The target is RNA 2',3'-cyclic phosphodiesterase from Coriobacteriia.

Target sequence: MRTFIALDLPPDFADDAAALARRLSASMEGRFLPRDTYHLTLAFLGDVGETQLAAGTDALEAACTGASPVPLRSDGLGKFGRASDATLWLGIAPAPELEQLAARLRDELRDRDVPFDAKPFKAHLTLARRARIPHVGLPHLAFPQDDQAVAVTLYKSTLDRSGAIYKPLRTVRLGTGHAEGEDA

Starting minibinder: SELEEEVEIRLNALSDMEIDDLTDEYIVLLSENGGNAGNASPEAMAAFEAEMAAIRAKFARLKEEVRALLRQ

Structure prediction before any mutation:
Amino acid sequence: MRTFIALDLPPDFADDAAALARRLSASMEGRFLPRDTYHLTLAFLGDVGETQLAAGTDALEAACTGASPVPLRSDGLGKFGRASDATLWLGIAPAPELEQLAARLRDELRDRDVPFDAKPFKAHLTLARRARIPHVGLPHLAFPQDDQAVAVTLYKSTLDRSGAIYKPLRTVRLGTGHAEGEDA
Amino acid sequence: SELEEEVEIRLNALSDMEIDDLTDEYIVLLSENGGNAGNASPEAMAAFEAEMAAIRAKFARLKEEVRALLRQ
Repeated sequence: MRTFIALDLPPDFADDAAALARRLSASMEGRFLPRDTYHLTLAFLGDVGETQLAAGTDALEAACTGASPVPLRSDGLGKFGRASDATLWLGIAPAPELEQLAARLRDELRDRDVPFDAKPFKAHLTLARRARIPHVGLPHLAFPQDDQAVAVTLYKSTLDRSGAIYKPLRTVRLGTGHAEGEDA
Repeated sequence: SELEEEVEIRLNALSDMEIDDLTDEYIVLLSENGGNAGNASPEAMAAFEAEMAAIRAKFARLKEEVRALLRQ
């Protein structure tokens, strides 16, 4: 069972990112991803069995205990690959809450012997694959307004005729202000 | 045939998924080097392109094998 753990986008941020993607898609060819697939991967677990899935779910719950909402600020566009065949992504600015959550999640996975891609975390939102970026400039772009992510989900990834389908297996909410008031 | 077309659609989707996974792996690696993915070293880009070409060659061979099996 192919699985990953991701930070879910708040609806307004996802809508803004989809609007950005629609604007970009008018100026270039590419496989622009559906809005309902938008996410920020925190850990890719790969193909896991039922025991590893249960342990991964426990790791998710442990990592999110006491964790704060994660600020989301766009950090411009990036590409990977040649301009004629690129992956186009929206950068997410570093935030201590995001880095701490990702690090804690990876520690909890490691402690439970759950496999995951251990490469350092870089927050990004993939908008398009196989994009042909024009040599002339891009149109005026409106980037997503700053927001907060409040949920982390373990997803099952399956393949359909229309592409990848992500099914939520477990969603954990991040703090909603309770932890912020306790230290004051 | 409809069956041949359906199998090719699924093989193309599997190929795209493997390339997408590979791309995401390289985005993470390039972030370690303190930059945007567009600033990757020539060595990292060459490695990525070689791995991507290998995935494409694997699926090209699979498509030919399936075509041969389905048309026997």

None of these binders has been made or tested, so every structure and binding effect is a prediction.

Does D24E/F48L damage the binder's interface with the target? No, predicted binding stays about the same. The first replacement lengthens an acidic side chain on the binder's first helix, and the second trades an aromatic ring for a smaller hydrophobic group on its second helix. Neither the starting binder nor the mutant settles into a reliable position on the target, so there are no contacts to compare. The starting sequence remains the working design.

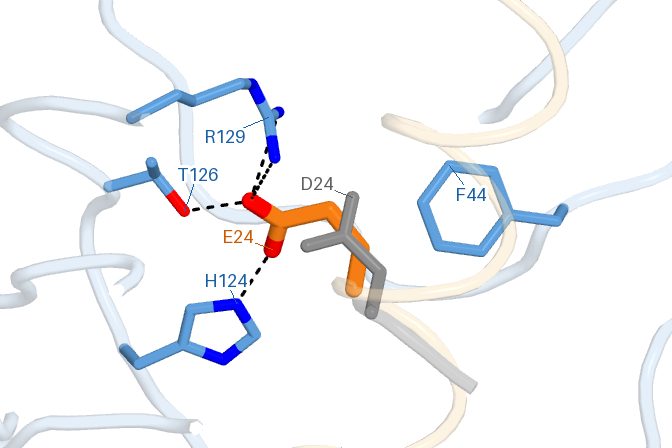
D24E near target F44, H124, T126 and R129, with the old side chain gray, the new one orange and target residues blue. Each close-up shows one of several predicted models, with close polar atoms joined by dashes; the text goes by what most predictions agree on, which may be fewer bonds.

Does S31A/G38D disrupt association with the target? No, it is predicted to promote association, and this mutant becomes the working design. The binder now has a well-defined placement. On its first helix, A31 rests against target K122, while D38, in the connecting loop, forms a salt bridge with target K79. Lysine offers both a hydrocarbon stem that suits a methyl group and a positive tip that suits an acid, so either replacement, or both, could be helping.

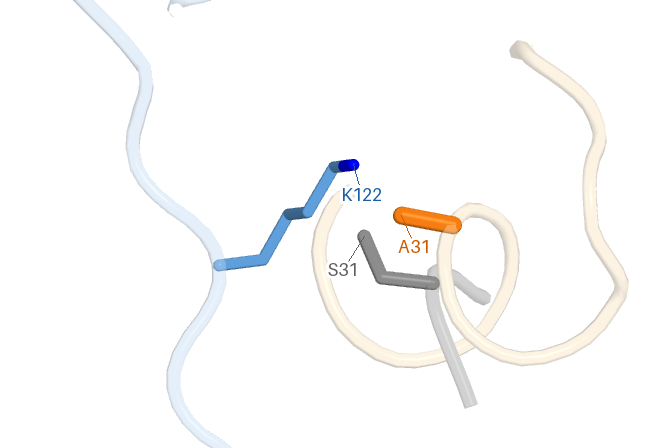
S31A beside target K122.

True or false: N36V/E49D and the working design bind about equally? False, the mutant is predicted to bind worse. In the binder's loop, N36 lies against target W89, whereas V36 only grazes target K79. On the second helix, D49 keeps the salt bridge that E49 makes to target R82 but loses the accompanying packing. Binder I27 and A37 also lose touch with target T87 and F80, respectively, suggesting a looser fit around the loop.

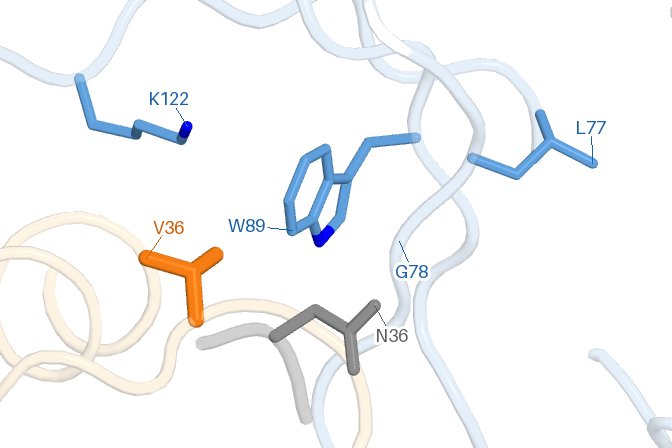
N36V with target L77, G78, W89 and K122.

How would A13G change the interaction? It is predicted to weaken it. A13, on the binder's first helix, sets its methyl group against L159 on a target strand, and with glycine there the binder's placement becomes uncertain. Glycine removes that nonpolar contact and also makes a helix more flexible, and either effect could explain the loss.

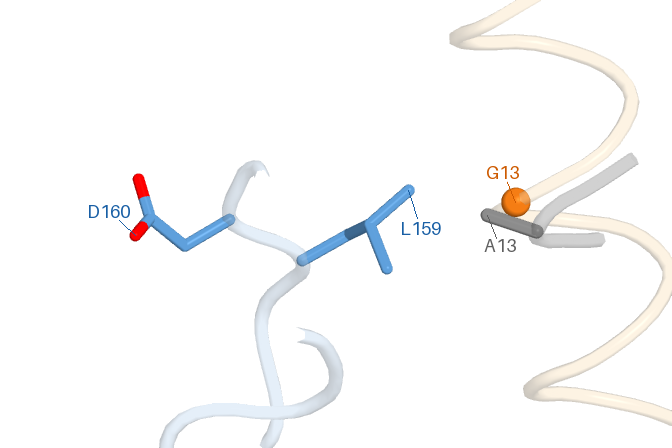
A13G beside target L159 and D160.

What's the call on L30W/M45H: keep, cut or indifferent? Cut, because modelled binding worsens. Tryptophan at position 30 of the first helix still meets target F80, as leucine does. On the second helix, M45 lies across target F80 and G81, but H45 merely brushes G81. A rigid, polar histidine may cover this patch less well than flexible methionine, though the added bulk of tryptophan could also be responsible.

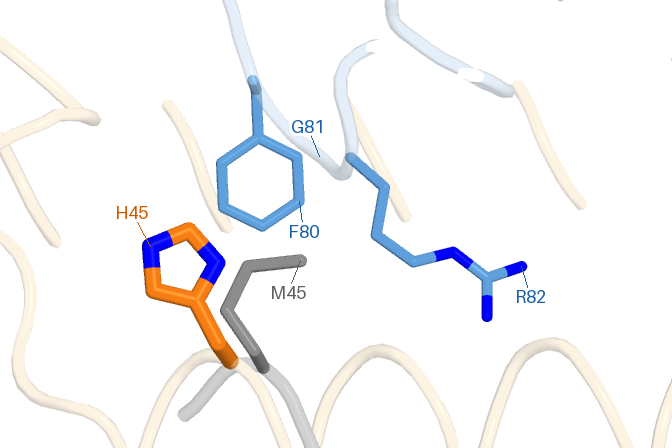
M45H with target F80, G81 and R82.

Does Y26E harm the interface? Yes, predicted binding suffers badly. Y26, on the binder's first helix, leans against target F80, and the glutamate mutant has no dependable binding position. An exposed phenylalanine is a natural partner for another aromatic ring. Glutamate offers much less nonpolar surface and carries a charge that is costly to shield from water, which probably makes it a poor fit here.

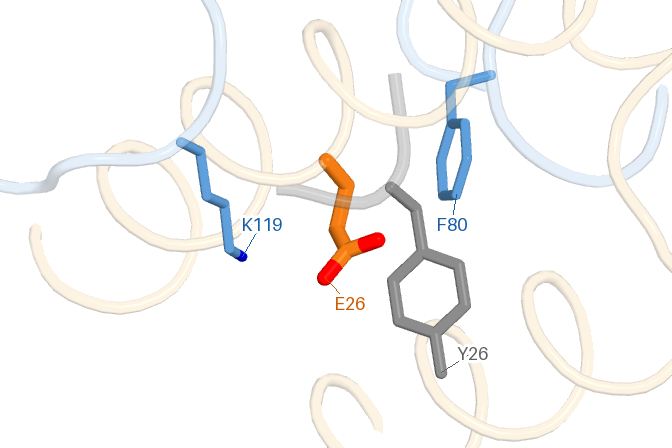
Y26E with target F80 and K119.

Is association disrupted by A13S/E49N? Yes, severely, according to the prediction. In the working design, A13 touches target L159 and E49 pairs with target R82, but the mutant cannot be placed with confidence. Serine brings a polar hydroxyl to a hydrophobic contact, and asparagine removes the charge needed for a salt bridge. Both are plausible costs, and this mutant cannot separate them.

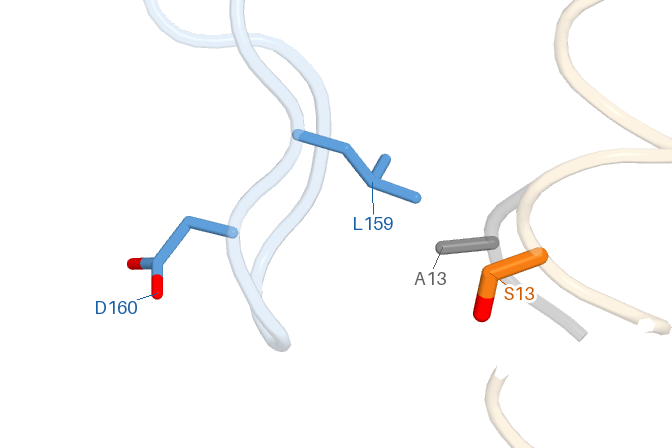
A13S beside target L159 and D160.

A13K leaves binding about where it is: true or false? False, computed binding is worse. Lysine preserves alanine's contact with target L159 and reaches target R161, where it hydrogen bonds to the backbone. Elsewhere, binder V28 gains a contact with target F121, while binder I9 loses its own with R161. The long side chain may displace I9, which would make compact alanine the better fit. Extra contacts do not necessarily improve a design.

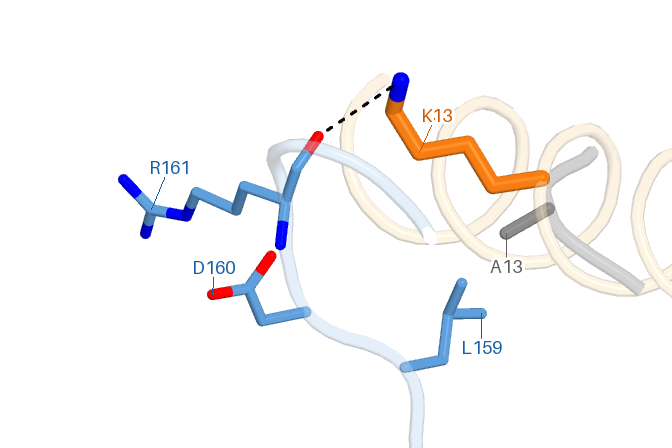
A13K with target L159, D160 and R161.

What would D20P/D38I do to the interaction? It is expected to weaken it greatly, leaving the binder without a clear placement. On the first helix, D20 forms salt bridges with target R31 and R129, along with packing and a backbone hydrogen bond to R129. In the loop, D38 pairs with target K79. The mutant removes both acids, and proline may also kink the helix, so there are several possible causes.

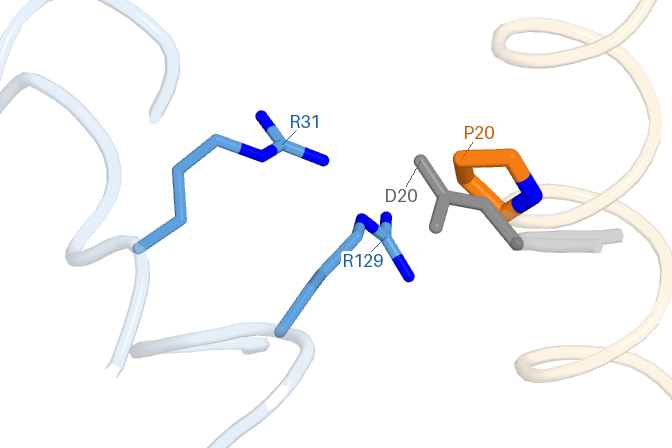
D20P beside target R31 and R129.

Keep, cut or shrug at D20A/L30V? Cut, as predicted binding falls sharply. D20 engages target R31 and R129, and L30 meets target F80, but with both replaced no convincing arrangement emerges. Alanine suits a helix, so any cost at position 20 probably comes from losing the acid. Valine is shorter than leucine and less comfortable in a helix, however, and may share the blame.

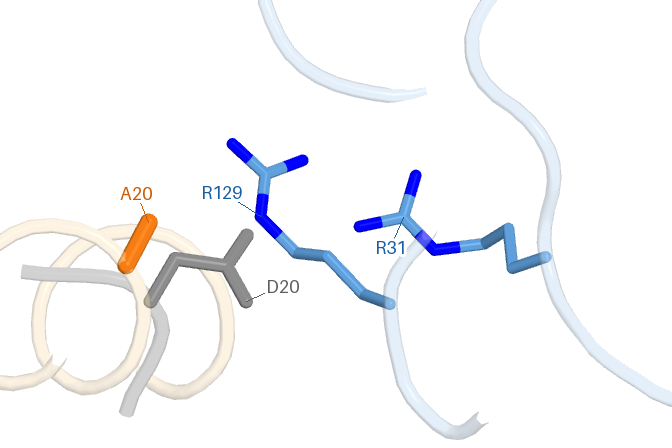
D20A beside target R31 and R129.

Does L30S/E32S damage the interface? No, binding is predicted to hold, and the working design stays as it is. Both positions sit near the end of the first helix. S30 keeps only a trace of leucine's contact with target F80, S32 gives up glutamate's contact with target P120, and binder A37 also parts from F80. These contacts appear dispensable, so any trouble with other replacements of L30 may owe more to the incoming side chain than to the loss of leucine.

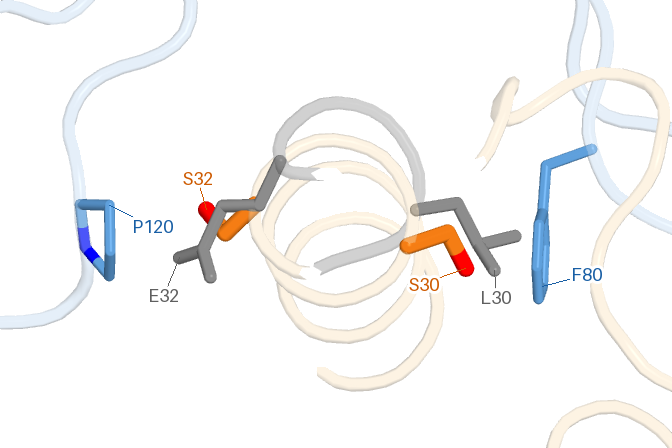
L30S/E32S with target F80 and P120.

Does E49D alone disrupt association? No, modelled association is essentially unaffected, and the replacement is not carried forward. The shorter acid on the second helix loses its packing against target R82 but retains the salt bridge, so glutamate's extra length seems unnecessary. This points to N36V, alone or in combination with E49D, as the problem in the earlier N36V/E49D mutant.

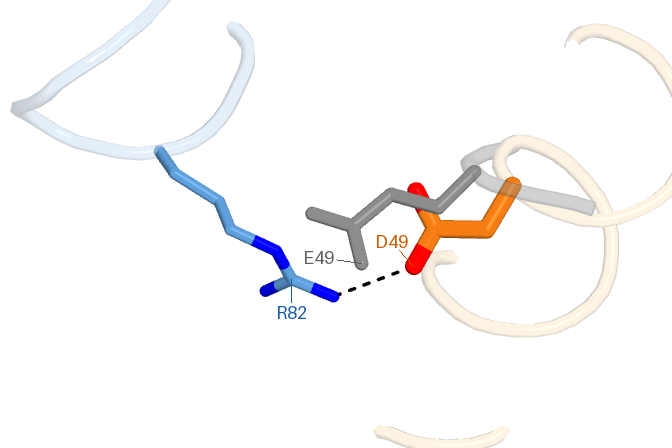
E49D beside target R82.

Is it true that D24L/L30H binds about as well as the working design? No, it is predicted to bind far worse, with no reliable position on the target. Leucine cannot reproduce the salt bridge from binder D24 to target R129, and histidine puts a polar ring where binder L30 meets target F80. The tolerance for L30S/E32S makes the lost acid a reasonable suspect, but histidine is bulkier than serine and could cause trouble of its own.

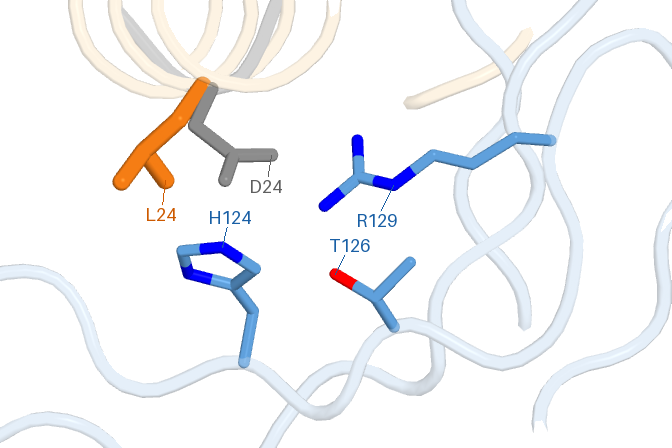
D24L, overlaid on the working design's pose, with target H124, T126 and R129.

How would E51K alter the interaction? It is predicted to strengthen it greatly, and this mutant becomes the working design. Neither glutamate nor lysine at this position on the second helix makes a lasting contact with the target, yet the binder shifts. Its D16 gains salt bridges to target R31 and R129 and nestles against the latter. Meanwhile, binder D20 gives up its bridge to R31 and its backbone hydrogen bond to R129, and binder M17 leaves target L159. The charge reversal presumably acts indirectly, but the contacts do not show how.

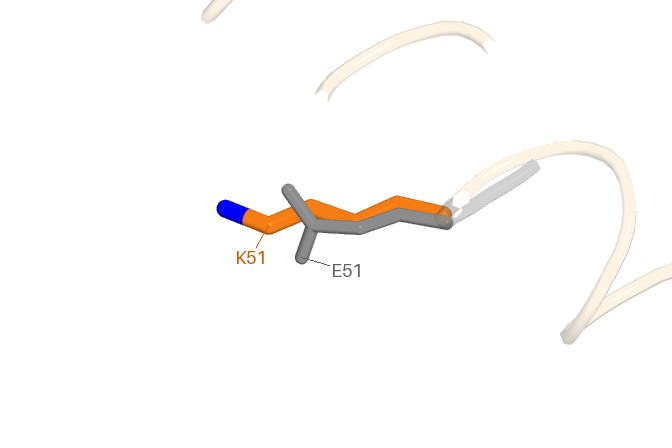
E51K, with the earlier binder overlaid on the mutant's pose and no target residue near enough to draw.

And the call on E2L/E25D: keep, cut or indifferent? Cut, since computed binding is much worse. At the start of the first helix, leucine loses the salt bridge from E2 to target R161 and finds no steady partner. Farther along, D25 forms a salt bridge with target K119, which E25 simply lies against. Binder D21 gains a backbone hydrogen bond to that lysine, while binder V28 loses contact with target F121. The losses apparently outweigh the new polar contacts, though neither replacement is tested alone.

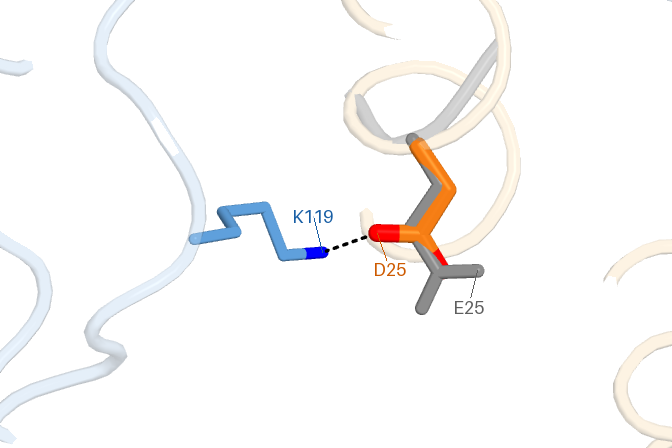
E25D beside target K119.

The best design overall carries S31A/G38D/E51K and is predicted to bind far better than the start, with a confidently modelled interface.

Final sequence: SELEEEVEIRLNALSDMEIDDLTDEYIVLLAENGGNADNASPEAMAAFEAKMAAIRAKFARLKEEVRALLRQ

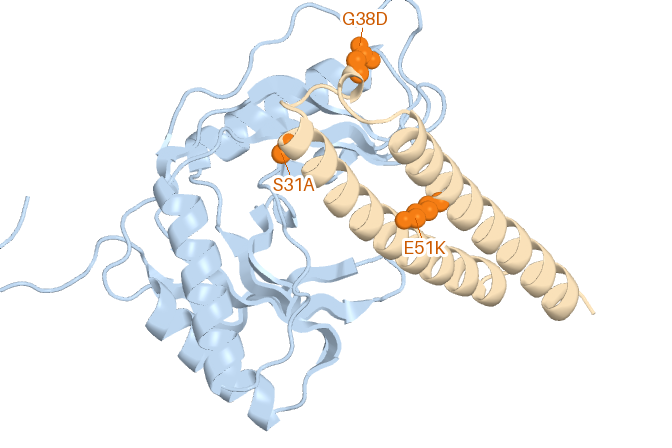
The whole final complex, with the target pale blue, the binder pale orange and side chains that differ from the start as orange spheres.

For this target, the predictions favor a long helix that presents acids to a series of arginines. Binder E2 and E6 pair with target R161, D16 with target R31 and R129, and D20 with R129, while D24 hydrogen bonds to target H124. Every mutant that removes the acid at position 2, 20 or 24 has far worse predicted binding, although each also carries a second replacement.

They also favor nonpolar cover for the target's exposed hydrophobic residues. Binder L22, T23, Y26, F48 and M52 gather around target F80, I27 and L30 meet target W89, and V28 lies against target P120 and F121. Alanine is the best of the residues tried at binder position 13, opposite target L159, and another alanine at 31 fits against target K122. Lysine is favored at 51 despite having no direct partner. D38 is retained alongside A31, though its salt bridge is not among the final contacts.

The things to avoid, on these predictions, are stripping the first helix of its arginine-facing acids, putting glutamate in place of aromatic Y26, and introducing glycine or proline along the binding helix. There appears to be more freedom toward the end of that helix, where serines at 30 and 32 are tolerated together, and at position 49, where either acid serves, though both observations precede the shift that comes with E51K.